Scientist: The target is the thiamine S protein from Acidobacteriota: MSVKVVLPTALARHTEGQKAFDSEAKDLPALIAEFDTKFPALAQNVKDENGKLRRFINVYINDEDIRFLGGDAHQFEDGDEVMLIPSIAGGSF

The starting design is this minibinder: MTNKEKFRAVKRFVERVIELMEKAETKREIRRLFMEGLNAVVRAHRNTKSPKYRRAYTALKNYHFKRWNRAWEDVTARARARGEDPHANDFQ

In silico complex, binder last:
Amino acid sequence: MSVKVVLPTALARHTEGQKAFDSEAKDLPALIAEFDTKFPALAQNVKDENGKLRRFINVYINDEDIRFLGGDAHQFEDGDEVMLIPSIAGGSF
Amino acid sequence: MTNKEKFRAVKRFVERVIELMEKAETKREIRRLFMEGLNAVVRAHRNTKSPKYRRAYTALKNYHFKRWNRAWEDVTARARARGEDPHANDFQ
């Protein structure tokens, strides 16, 4: 099972310039844990003190906000595109 | 409204957002503008059953994302040219 992680330029500087990479993670918690070993600079910039994504990082799975799909419980499917999007802190709306 | 009319309205909105992002002076403003356009496209994609228009919204989302990266790079380059830390305000 493989998903494609897509990063905006704002975050890609923490993955050695890789704007996209493949992952075997099956859900969001597994993906976040992968950052600790594969891209420590990315992990440092996107995780809060509790090991969760910072509130201003949104996650989109194939054109849908992961919150509409079940959040941390959502299971990725082979070929999914996982996009991390920094927004404005505090949910800006 | 028809699917075509809805798509044209969303596309016009995204194009206006892109113009504003190109003129933005701060990364905070670019992030705010990007999310307005992204939310509009994601909502439209969610509410459309036509495979043709779902694909059109996906293409619009990808175009919007590319233009955000360009606007972000432009602001970063201007900060660097001024001798500033180009990343000091990435998530301010």

How does it sit?

Colleague: Its second and third helices cover the target's Pro8, Tyr60, Met83 and Ile85 and reach the acidic Asp63, Glu64 and Glu81. Its tail lies against the target's Leu11 and Arg13. These structures are model-generated, and every binding effect is predicted from them, not measured.

Scientist: The binder's His45, on the second helix, rests against the target's Asp63. What's your verdict on arginine in place of His45: a help, a hindrance, or neither?

Colleague: A predicted help, so this becomes the working design. Arginine keeps that contact and hydrogen-bonds to the backbone of the target's Asn62. Its reach and positive charge probably suit this acidic loop.

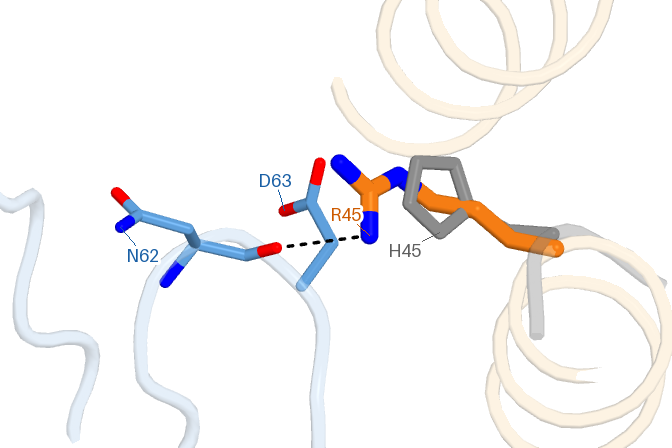
Arginine in place of His45 beside the target's Asn62 and Asp63, with the old side chain gray, the new one orange and target residues blue. The close-ups each come from a single predicted structure, whose polar contacts are dashed; a bond that most other predictions lack is treated as absent in the text.

Scientist: On that helix, Leu38 touches the target's Tyr60 and Ile85, and Val42 its Tyr60 and Glu64. Does phenylalanine in place of Leu38, with serine in place of Val42, tighten or loosen the modelled complex?

Colleague: It loosens it greatly. Phenylalanine keeps leucine's partners, but serine only grazes the target's Asp63. Uncovering Tyr60 may be costly, though either swap could be responsible.

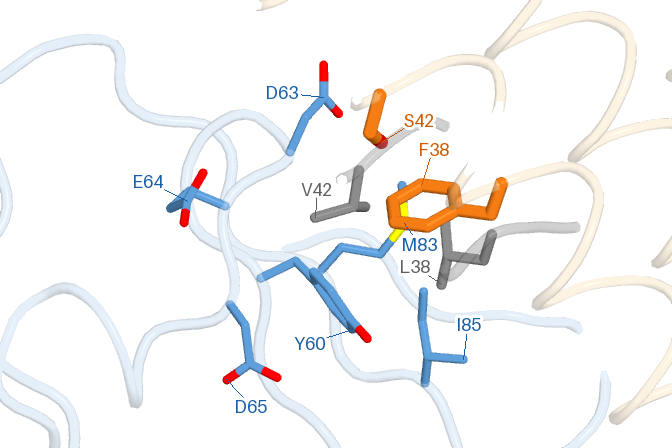
Phenylalanine at 38 and serine at 42, near the target's Tyr60, Asp63, Glu64 and Ile85.

Scientist: The tail's Asp90 forms a salt bridge with the target's Arg13. Does leucine in place of Asp90, again with phenylalanine in place of Leu38, leave binding unchanged?

Colleague: No, predicted binding falls sharply, and no reliable pose emerges. Leucine cannot form that bridge, but phenylalanine, common to both setbacks, is also suspect.

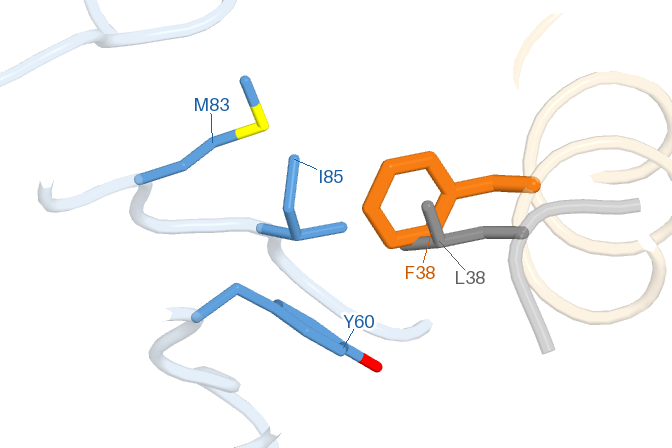
Phenylalanine in place of Leu38, near the target's Tyr60, Met83 and Ile85.

Scientist: Lys61, on the third helix, bridges to the target's Asp63 and Glu81 and touches its Met83. Does tyrosine in place of Lys61, with phenylalanine in place of Val42 against the target's Tyr60, improve binding, or is it a liability?

Colleague: A major predicted liability, leaving the binder's placement uncertain. Lost charge pairing or crowding by two rings could explain it.

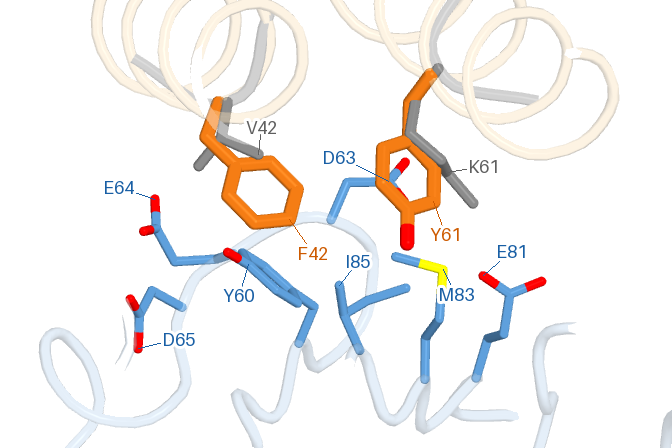
Phenylalanine at 42 and tyrosine at 61, laid onto the earlier pose near the target's Tyr60, Asp63 and Glu81.

Scientist: And your verdict on arginine in place of Lys61, plus isoleucine in place of Arg28, which lies against the target's Ile88?

Colleague: A large hindrance, as modelled. Arginine keeps both bridges and the Met83 contact, while isoleucine hardly reaches Ile88. The contacts don't explain so large a drop.

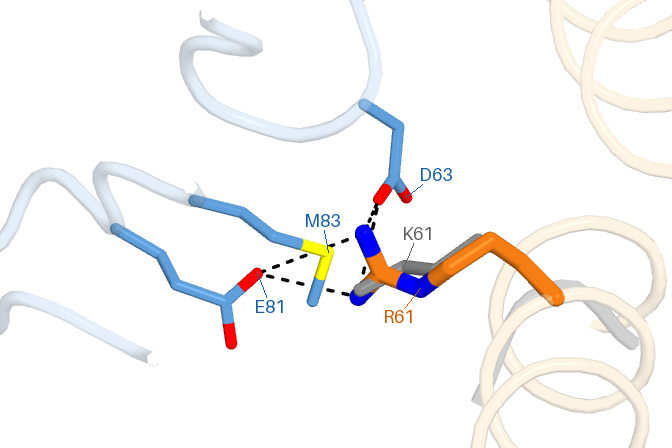
Arginine in place of Lys61, with the target's Asp63, Glu81 and Met83.

Scientist: The third helix's His64 and Thr76 make no lasting target contact. Does leucine in place of His64, with glutamate in place of Thr76, tighten or loosen things?

Colleague: It tightens the modelled complex, and both swaps join the working design. Leucine makes no steady contact and glutamate only brushes the target's Thr9, so the reason is unclear. Both favor helices, which might steady the binder.

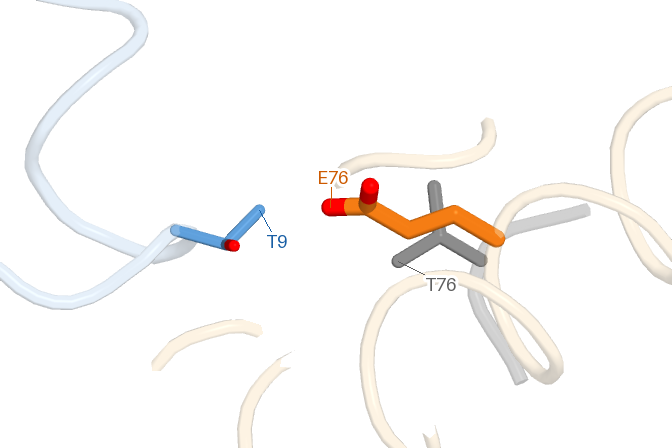
Glutamate in place of Thr76, near the target's Thr9.

Scientist: Our Arg45 meets the target's Asn62 and Asp63, and our Trp68 covers its Pro8, Ile85 and Pro86. Does lysine in place of Arg45, with tyrosine in place of Trp68, leave binding unchanged?

Colleague: No, predicted binding goes up, and both carry forward. Lysine keeps arginine's contacts and adds a salt bridge to Asp63, while tyrosine retains only Pro8. The bridge may be the gain, but neither swap is isolated.

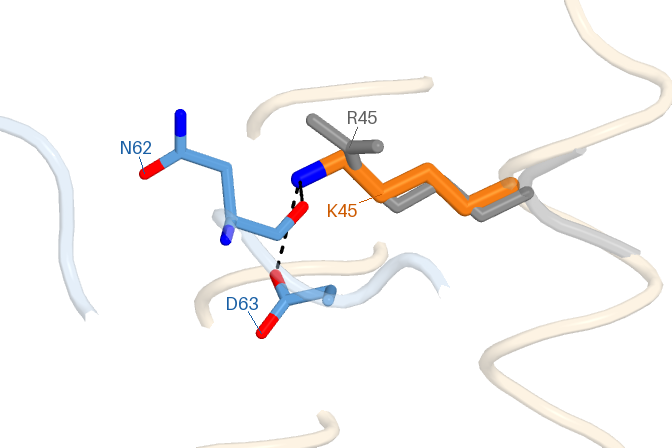
Lysine in place of Arg45, with the target's Asn62 and Asp63.

Scientist: Is isoleucine in place of Glu76, which skims the target's Thr9, an improvement or a liability?

Colleague: Neither; it's predicted to be about neutral, so glutamate stays. Isoleucine also just skims Thr9, suggesting this peripheral position doesn't need a charge.

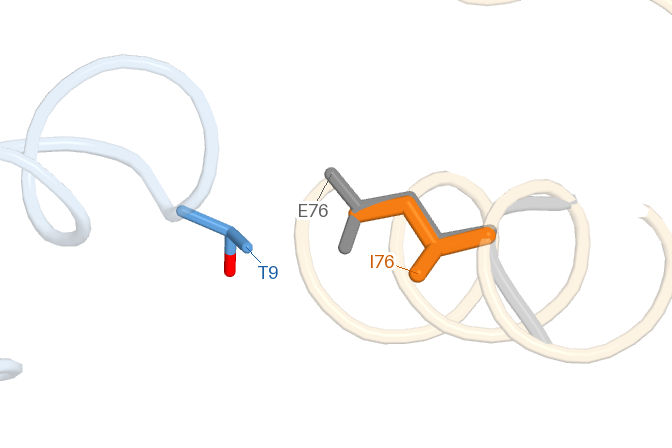
Isoleucine in place of Glu76, near the target's Thr9.

Scientist: On the third helix, Asn62 grazes the target's Glu81, and Asn69 hydrogen-bonds to its Thr9, backbone included. Would leucine in place of Asn62, with threonine in place of Asn69, help or hinder?

Colleague: Hinder badly, by prediction, with no dependable pose. Threonine may be too short to reproduce asparagine's bonds, though leucine could contribute.

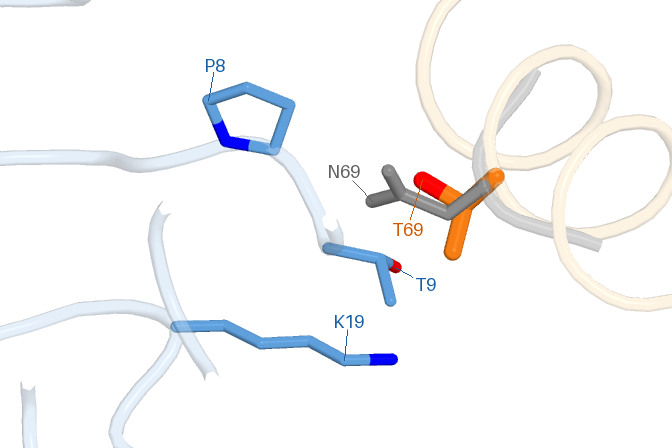
Threonine in place of Asn69, near the target's Pro8, Thr9 and Lys19.

Scientist: Our Arg46 bridges to the target's Glu64 and touches its Phe68; our Trp72 covers its Thr9 and Ala10. What does phenylalanine in place of Arg46, with threonine in place of Trp72, do to the modelled complex?

Colleague: It loosens it. Phenylalanine lies against the target's Asp63 and Glu64 without a bridge, threonine keeps only Thr9, and our Thr58 loses its hydrogen bond to Asp63. Both lost charge and lost surface plausibly matter.

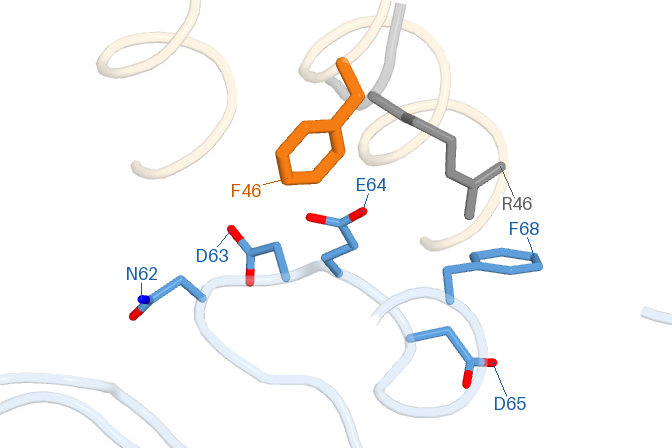
Phenylalanine in place of Arg46, near the target's Asp63, Glu64 and Phe68.

Scientist: Take the neighbors that bridge to the target's Asp63 and Glu64. Is binding unchanged with leucine in place of Lys45 and tyrosine in place of Arg46?

Colleague: No, predicted binding drops steeply. Leucine merely rests against Asp63, tyrosine finds no steady partner, and our Thr58 again loses its bond. The acidic loop seems to want positive partners.

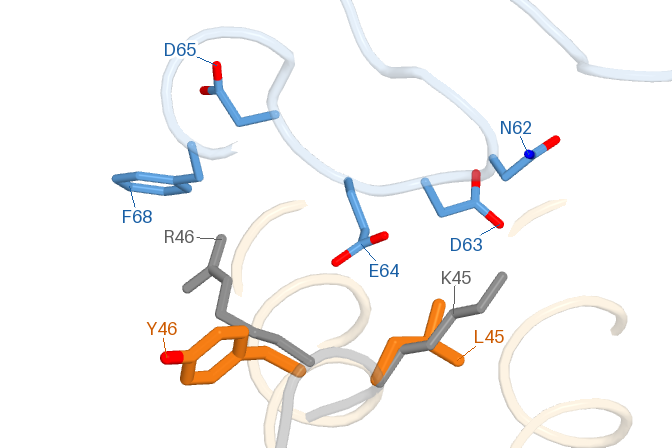
Leucine at 45 and tyrosine at 46, near the target's Asn62, Asp63 and Glu64.

Scientist: The second helix's Arg31 touches the target's Ser87 and Ile88, and our Tyr68 its Pro8. Is phenylalanine in place of Arg31, with glutamate in place of Tyr68, an improvement or a liability?

Colleague: A severe liability in the model, which finds no convincing pose. A carboxylate probably suits the nonpolar proline poorly, though the swaps aren't separated.

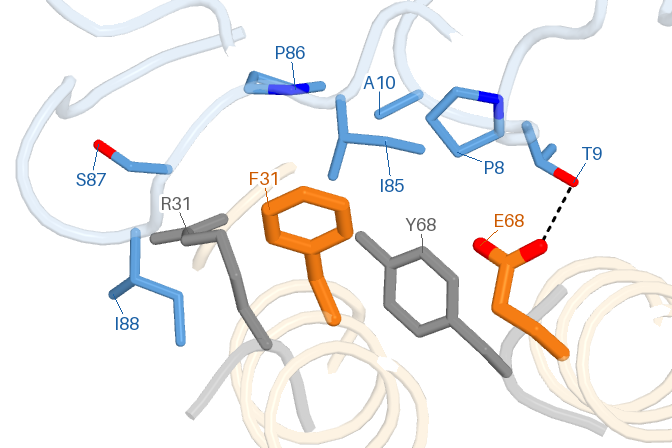
Phenylalanine at 31 and glutamate at 68, near the target's Pro8, Ser87 and Ile88.

Scientist: What's your verdict on leucine in place of Asn69, which bonds to the target's Thr9, and leucine in place of Trp72, which covers its Thr9 and Ala10?

Colleague: A large predicted hindrance, with the pose unresolved. Leucine side chains offer neither hydrogen bonds nor a broad ring, and either loss might matter.

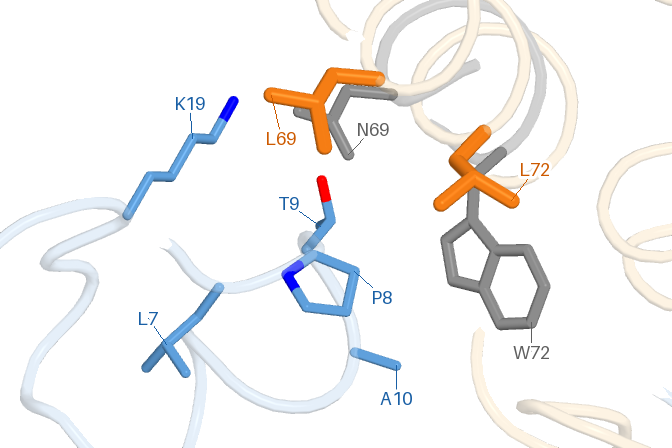
Leucines at 69 and 72, near the target's Pro8, Thr9 and Ala10.

Scientist: Our Phe65 nestles among the target's Val6, Leu7, Pro8, Met83 and Ile85. Does tryptophan in place of Phe65, with tryptophan in place of the peripheral Glu76, tighten or loosen the complex?

Colleague: It loosens the modelled complex considerably. Trp65 keeps those partners, and Trp76 reaches the target's Thr9, Ala10 and Arg13. But our Leu38 loses the target's Met83, and our Tyr68 loses Pro8, so extra bulk may be displacing neighbors.

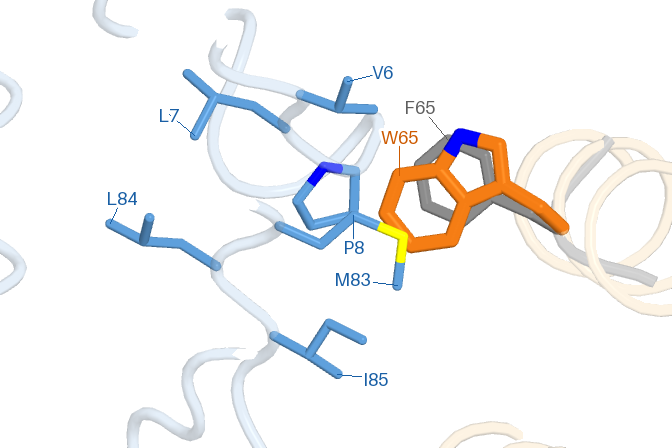
Tryptophan in place of Phe65, among the target's Val6, Leu7, Pro8, Met83 and Ile85.

Scientist: Our Leu38 now sits against the target's Tyr60 and Met83. Does alanine in place of Leu38 leave binding unchanged?

Colleague: No, predicted binding goes down. Alanine holds neither contact, and our Lys61 slips off Met83. This lone swap suggests leucine fills space that a methyl group cannot.

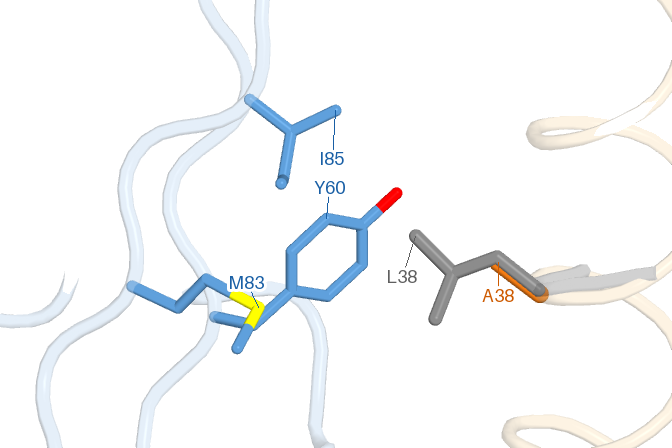
Alanine in place of Leu38, near the target's Tyr60, Met83 and Ile85.

Scientist: Does phenylalanine in place of Arg31, beside the target's Ser87 and Ile88, improve binding when paired with histidine in place of Glu76, near its Thr9?

Colleague: It's a predicted liability. Phenylalanine keeps both contacts and adds the target's Pro86, but our Met35 loses Ser87, and histidine has no steady partner. The contacts don't settle which swap is responsible.

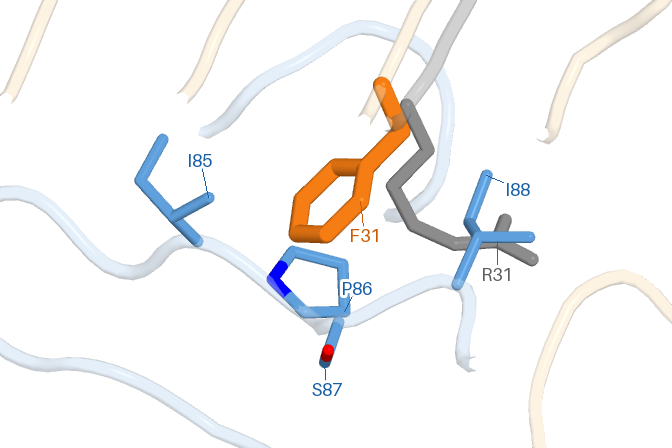
Phenylalanine in place of Arg31, near the target's Pro86, Ser87 and Ile88.

Scientist: Which design comes out best?

Colleague: The working design with Lys45, Leu64, Tyr68 and Glu76, predicted to bind far better than the start, with a confidently modelled interface: MTNKEKFRAVKRFVERVIELMEKAETKREIRRLFMEGLNAVVRAKRNTKSPKYRRAYTALKNYLFKRYNRAWEDVEARARARGEDPHANDFQ

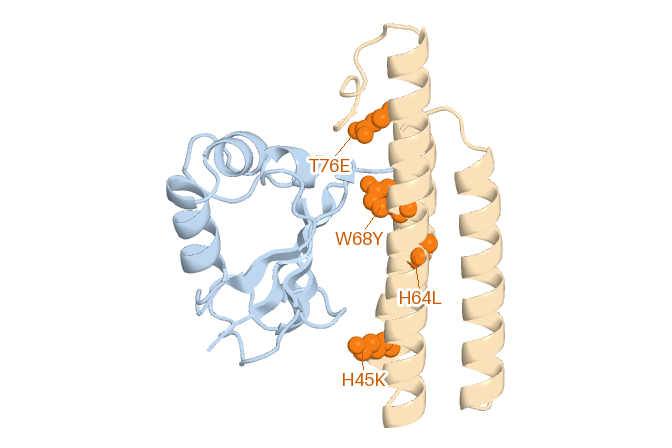
The whole final complex, with the target pale blue, the binder pale orange and side chains that differ from the start as orange spheres.

Scientist: So what does this target want?

Colleague: The predictions favor fitted nonpolar side chains, the binder's Leu38, Val42 and Phe65, over the target's Tyr60, Met83 and Ile85. They favor positive residues at binder positions 45, 46 and 61 facing its acidic patch, with lysine at 45 and 61 in the best design. Around its Pro8, Thr9 and Ala10, they favor a ring at binder position 68, hydrogen bonds from Asn69 and a broad Trp72. The tail's Asp90 supplies a partner for the target's Arg13.

They argue against shrinking Leu38 and, less certainly because those swaps come in pairs, against enlarging the central side chains, removing the salt bridges or replacing Arg31 with a ring.